# Mutating a minibinder against a PepSY-like domain protein

The target was a putative beta-lactamase-inhibitor-like PepSY-like domain-containing protein from Prolixibacter.

Target sequence: MKTTFLLLAFLGMSLSVHAQKSVLPNAVADAFSQKFPNAQKVRWNQEEANEWEAEFYLSGVETSASFNPNGKWLETETEISKRSLPAAVKNTLGRQFAGYKTGEVSIIDSPTFSGYEIELKKKDQALEVQLTKDGMLKNKRILKDGEDND

Starting binder: QPISPFILFQISRVILERAEDIVKTFEPKDEKQRKRLAVLAAKAPQLKKALDTGSEDDPDSVALVRKLLGEVHQAFDNLQAAVAEAEAAAQ

The two are predicted to dock like this:
Amino acid sequence: MKTTFLLLAFLGMSLSVHAQKSVLPNAVADAFSQKFPNAQKVRWNQEEANEWEAEFYLSGVETSASFNPNGKWLETETEISKRSLPAAVKNTLGRQFAGYKTGEVSIIDSPTFSGYEIELKKKDQALEVQLTKDGMLKNKRILKDGEDND
Amino acid sequence: QPISPFILFQISRVILERAEDIVKTFEPKDEKQRKRLAVLAAKAPQLKKALDTGSEDDPDSVALVRKLLGEVHQAFDNLQAAVAEAEAAAQ
Repeated sequence: MKTTFLLLAFLGMSLSVHAQKSVLPNAVADAFSQKFPNAQKVRWNQEEANEWEAEFYLSGVETSASFNPNGKWLETETEISKRSLPAAVKNTLGRQFAGYKTGEVSIIDSPTFSGYEIELKKKDQALEVQLTKDGMLKNKRILKDGEDND
Repeated sequence: QPISPFILFQISRVILERAEDIVKTFEPKDEKQRKRLAVLAAKAPQLKKALDTGSEDDPDSVALVRKLLGEVHQAFDNLQAAVAEAEAAAQ
């Protein structure tokens, strides 16, 4: 799952292996310091063997950024209020996802996508969608507890 | 590599909303808090104007937004520090 700061915060508590002696690679630390020189309260997690994630505050906004072990930036995610969504994005949610409640919302920035990642809930179903600032749907993922939605 | 202009403008809107909310609702409890709040109240409209009149595609707009975001962020931190000082003194 390309998941997100939102889901990782929930699952990260249950997967805590914080006591492991993983050493942050110098290339990752250097890349992070160059990209986010004003980051505050930085905490590092190793999500899998090939991904390091910083959780930090950028201007008081909860933010995460991920890097591969060689220091290549993969993604930045910033949680925001749903009232901050552009009108075009809200229009797409109302037209294509009628009946869904909007859950957590994030700004996503990566080499291949910049836009909004939005959790949508309807009864027993949860979706994660990515929309551009102009409201164009670029990705949709069905979220399930261990089973495919088919 | 610095944050993209897209993320800079979107984060700046979030911070602007928070600053406007605090300016409207925060009640300063001493003169230091009042002065720090006044700085935030002066900086937030400057950031708003830069965001409203600027463009992510214009390097001068990006530089101005980055500068003003830093100033608003510093004003937030200064207010938070004044609040923390007052709370510590009361204990």

All structures and binding effects described here were computed rather than measured.

## 1. Q10V

The first mutant replaced Q10, in binder helix 1. Its contacts were unknown, since the starting design could not be placed reliably on the target. With Q10V, predicted affinity stayed about where it was. The placement remained uncertain, and the start stayed on as the working design.

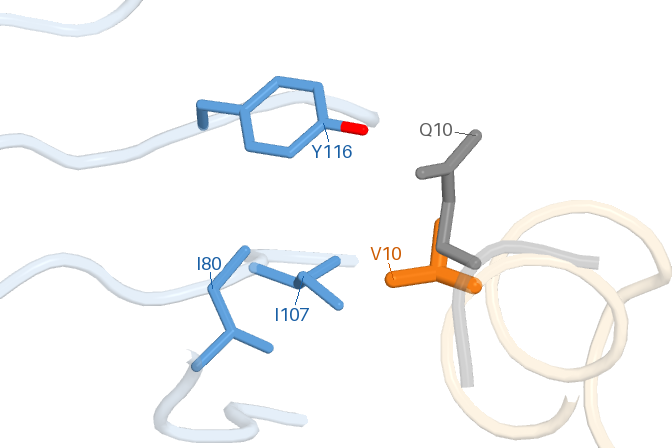
Q10V, with the old side chain gray, the new one orange, and target I80, I107 and Y116 blue. These views use one predicted model apiece and draw its polar contacts as dashes; only those that persist from model to model count as bonds in the text.

## 2. D21Y

D21Y swapped an acid in helix 1, also without known contacts, for an aromatic ring. The target was predicted to find this mutant an essentially unchanged partner. There was still no dependable binding position to interpret, and D21 stayed.

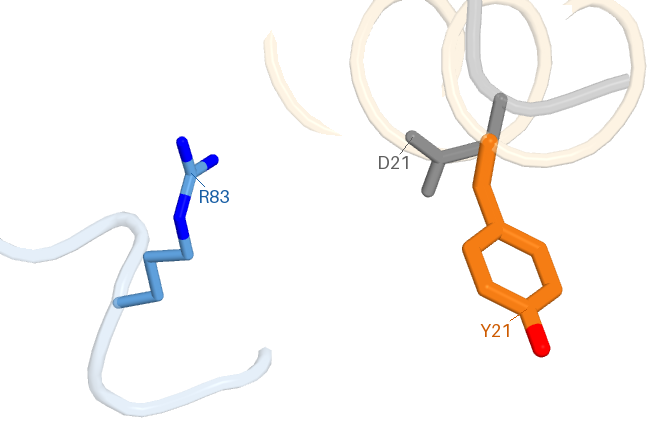
D21Y with target R83.

## 3. I11L and F76S

This mutant reshaped I11 in helix 1 and shrank F76 in helix 3, neither with established contacts. The predicted call: better.

The binder now had a defined position, with L11 against target L58 and V61, while S76 made no lasting contact. Leucine may have suited that hydrophobic patch, or losing the ring may have helped the binder settle. Both mutations entered the working design.

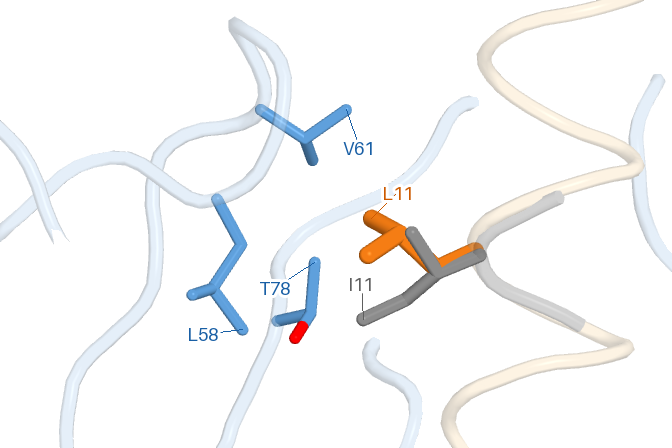
I11L with target L58, V61 and T78.

## 4. I3Y and L11F

Aromatic rings replaced the binder's loop residue I3, which rested on target F36, and L11, which met target L58 and V61. With this pair, predicted affinity fell. The binding position became uncertain again, perhaps because one or both rings were too bulky. Neither was kept.

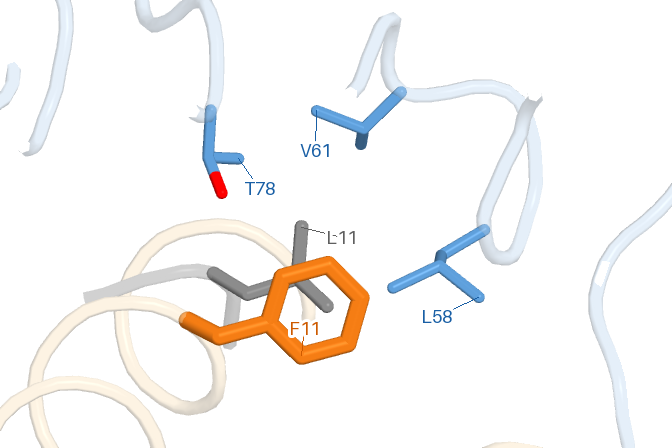
L11F with target L58, V61 and T78.

## 5. I15V

I15V trimmed one carbon from a helix 1 side chain lying against target S59 and V61. The target was predicted to find this a far tighter partner. V15 only grazed those residues, which suggests that isoleucine had crowded the surface. The mutation was carried forward.

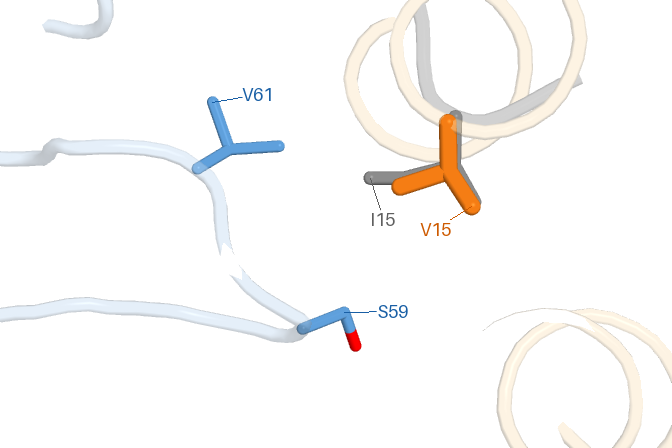
I15V with target S59 and V61.

## 6. F6W and R18Q

In helix 1, F6 lay against target I107, S114, G115 and Y116, while R18 hydrogen-bonded to the backbone of target G60. For F6W with R18Q, the predicted call was worse.

Tryptophan additionally reached target D109 and K133, but the shorter Q18 had no steady partner. The lost hydrogen bond or the larger ring could have been responsible, and both mutations were dropped.

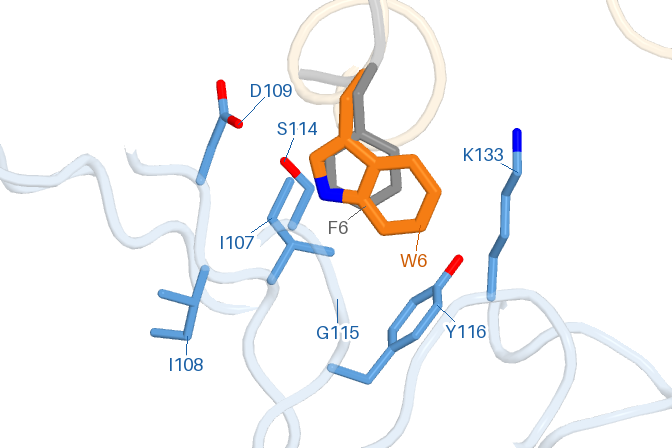
F6W with target I107, D109, S114, G115, Y116 and K133.

## 7. P2G and I7L

P2G changed a loop proline that brushed target K35, and I7L changed a helix 1 residue touching target I107 and D109. With both, predicted affinity rose.

G2 formed a backbone-to-backbone hydrogen bond with target K35, and L7 met target T76 and D109, although binder F6 lost target Y116. A more flexible loop or leucine's different branching may have improved the fit. Both joined the working design.

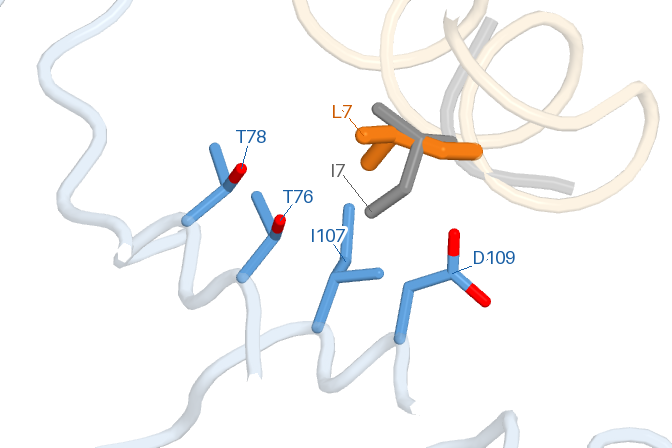
I7L with target T76, T78, I107 and D109.

## 8. I3L and L69A

Binder I3 rested on target F36, and L69 in helix 3 skimmed target S59. With I3L and L69A engineered in, the binder was a looser partner in the prediction.

L3 kept F36 and added target L58, and binder L11 gained target T78, but A69 lost contact. Alanine may have left helix 3 less well supported, though its effect was not isolated. Neither mutation stayed.

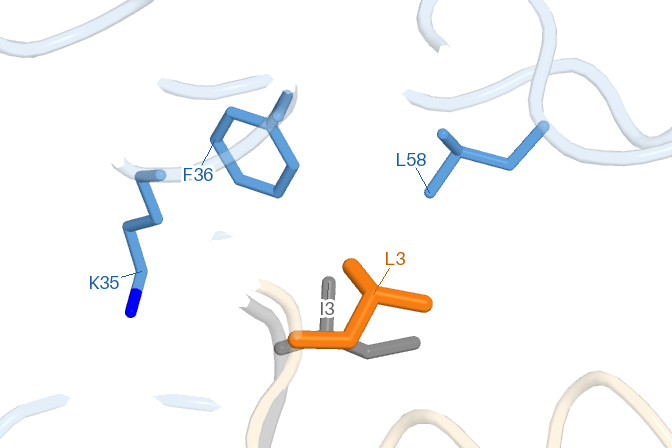
I3L with target K35, F36 and L58.

## 9. L69V and S76V

Valines replaced two helix 3 residues: L69, lightly touching target S59, and S76, with no steady target partner. The predicted call: no real difference. V69 still brushed S59 and V76 made no lasting contact, suggesting that both sites tolerated valine. The working design was unchanged.

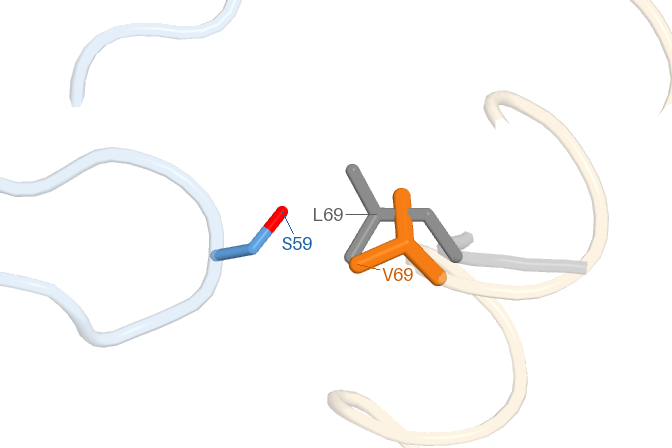
L69V with target S59.

## 10. Q10E and L11I

Binder Q10 touched target I107 and hydrogen-bonded to target Y116, while L11 sat on target L58 and V61. With Q10E and L11I, which restored the starting isoleucine, predicted affinity rose.

E10 kept glutamine's contacts and also packed against Y116. I11 added target T78, while binder L7 lost target D109. A carboxylate may accept tyrosine's hydrogen bond more strongly, and isoleucine may fill its patch better. The result also hinted that F76S had mattered more than I11L in mutant 3. Both new mutations were kept.

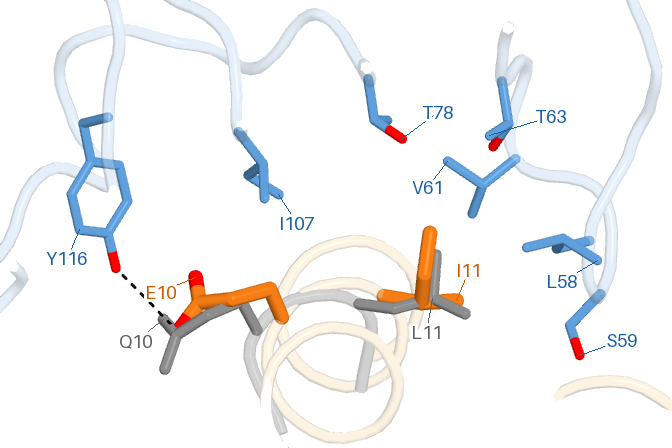
L11I and Q10E with target L58, V61, T78, I107 and Y116.

## 11. F6D and E17R

Binder F6 covered target I107, D109, S114 and G115. Farther along helix 1, E17 lay against target R83, forming a salt bridge with it and a hydrogen bond with target S84. F6D and E17R were predicted to make a far looser partner.

D6 traded the ring's packing for a salt bridge to target K133. R17 put positive charge beside R83, and binder D21 lost its own bridge to that arginine. Lost packing and repulsion probably both contributed, and the pair was discarded.

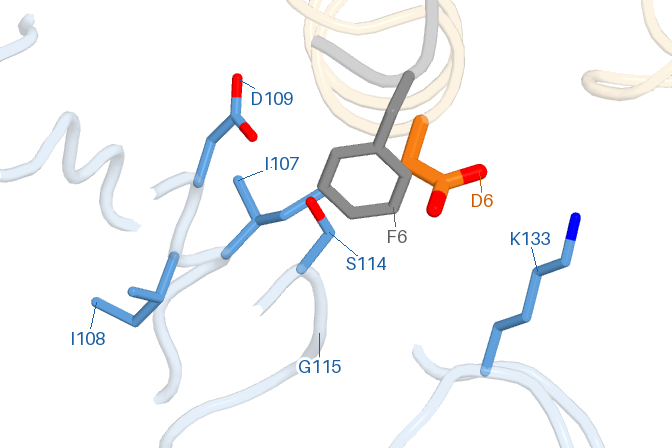
F6D with target I107, D109, S114, G115 and K133.

## 12. H73K and Q74D

In helix 3, H73 leaned on target S59 and hydrogen-bonded to its backbone, while Q74 had no regular contact. For H73K with Q74D, the predicted call was about the same.

K73 kept the packing without the bond, D74 remained unengaged, and binder G2 gained a backbone hydrogen bond with target Q34. These changes may have offset each other. Neither mutation was adopted.

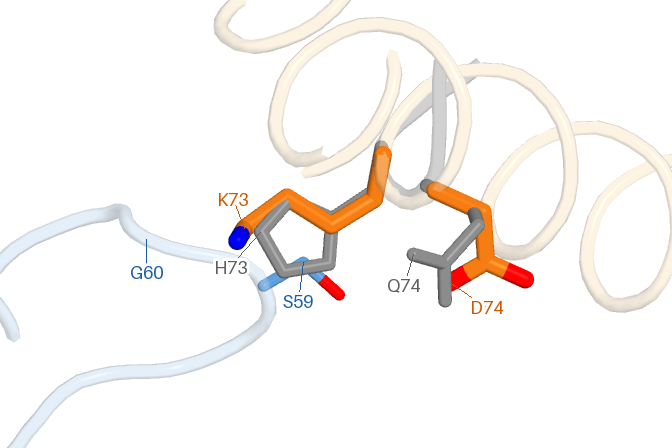
H73K and Q74D with target S59 and G60.

## 13. G2D and F6N

Binder G2 by now only brushed target Q34, K35 and P37, while F6 still covered the patch around target I107. With G2D and F6N, predicted affinity fell sharply.

D2 gained hydrogen bonds and a salt bridge with target K35, but N6 retained only I107. Binder E17 also lost its bond to target S84, and D21 its bridge to target R83. As in mutant 11, removing the ring was a plausible but unisolated cause. Both mutations were dropped.

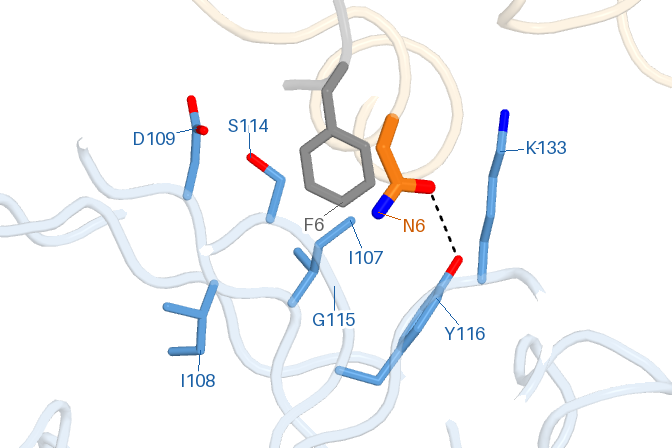
F6N with target I107, D109, S114 and G115.

## 14. V15F and R18L

Binder V15 grazed target S59 and V61, and R18 bonded to the backbone of target G60. Given V15F and R18L, the target was expected to find the binder a much looser partner.

F15 pressed against G60 and V61, L18 made no steady contact, and binder H73 lost its hydrogen bond to S59. Crowding at position 15 would agree with mutant 5, though losing the arginine may also have hurt. Neither was retained.

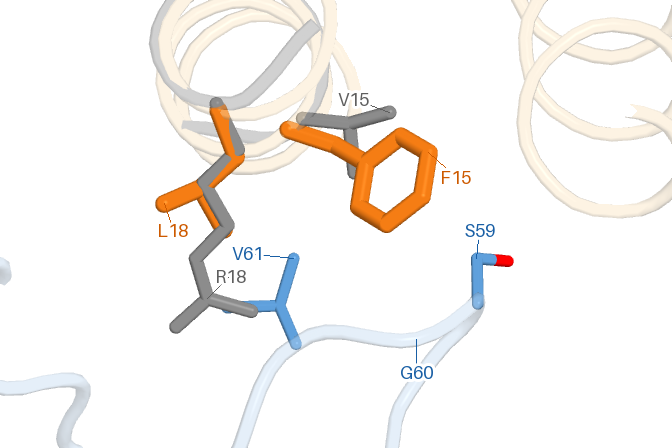
V15F and R18L with target S59, G60 and V61.

## 15. E56Q

E56Q neutralized a binder loop residue that formed a salt bridge with target K133. The predicted call: little difference. Q56 only skimmed the lysine, so the bridge apparently added little, as is common for charge pairs exposed to water. E56 stayed.

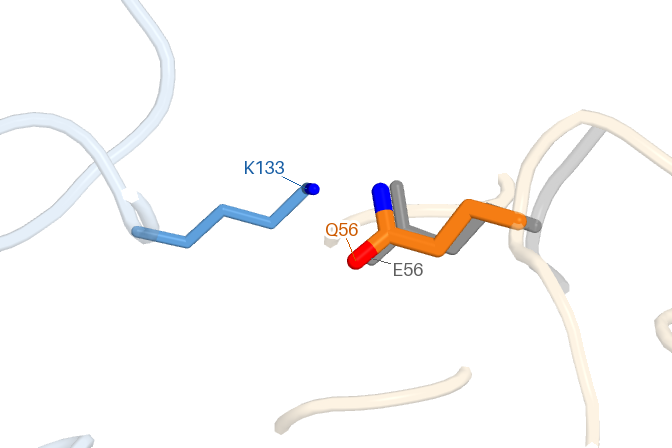
E56Q with target K133.

## 16. I3V and L69F

Binder I3 rested on target F36, and L69 now sat against target S59. With I3V and L69F, predicted affinity dropped steeply.

Both contacts survived, and binder G2 and V3 gained backbone hydrogen bonds with target Q34 and K35, respectively. The contacts did not explain the loss, and the pair was set aside.

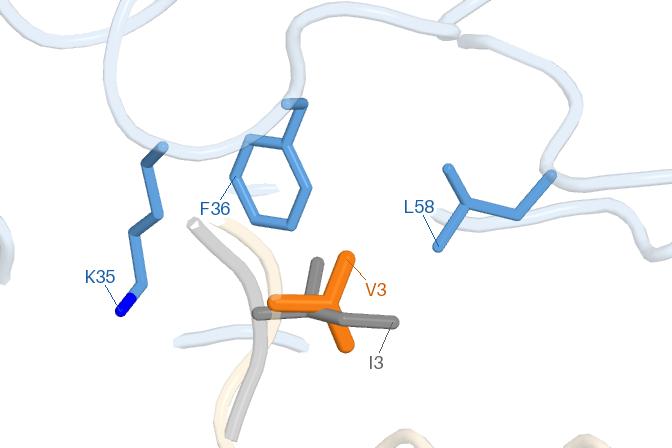
I3V with target K35, F36 and L58.

## What the target wants from a binder

Mutant 10 was the best design overall, predicted to bind far better than the start. It carried P2G, I7L, Q10E, I15V and F76S.

Final sequence: QGISPFLLFEISRVVLERAEDIVKTFEPKDEKQRKRLAVLAAKAPQLKKALDTGSEDDPDSVALVRKLLGEVHQASDNLQAAVAEAEAAAQ

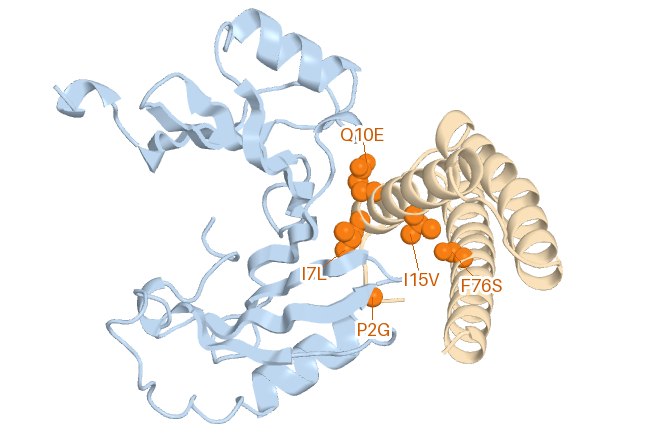
The final complex, with the target pale blue, the binder pale orange, and side chains that differ from the start as orange spheres.

The predictions favored an interface carried mainly by binder helix 1. For packing, they preferred phenylalanine at 6 against target I107, leucine at 7 against target T76, an aliphatic residue at 11 against target L58 and V61, and a small valine at 15. Binder V14 also met V61, and the loop's I3 covered target F36.

For polar contacts, they favored glutamate at 10 for target Y116, acids at 17 and 21 for target R83, and arginine at 18 for the backbone of target G60. Binder S4 bonded to target D109, and L69 and H73 rested on target S59, while the charge at binder position 56 appeared dispensable.

The predictions argued against bulk at binder position 15. Less certainly, because those mutations came in pairs, they also disfavored replacing F6 or R18, positive charge at 17, and aromatic rings at 3, 11, 69 or 76.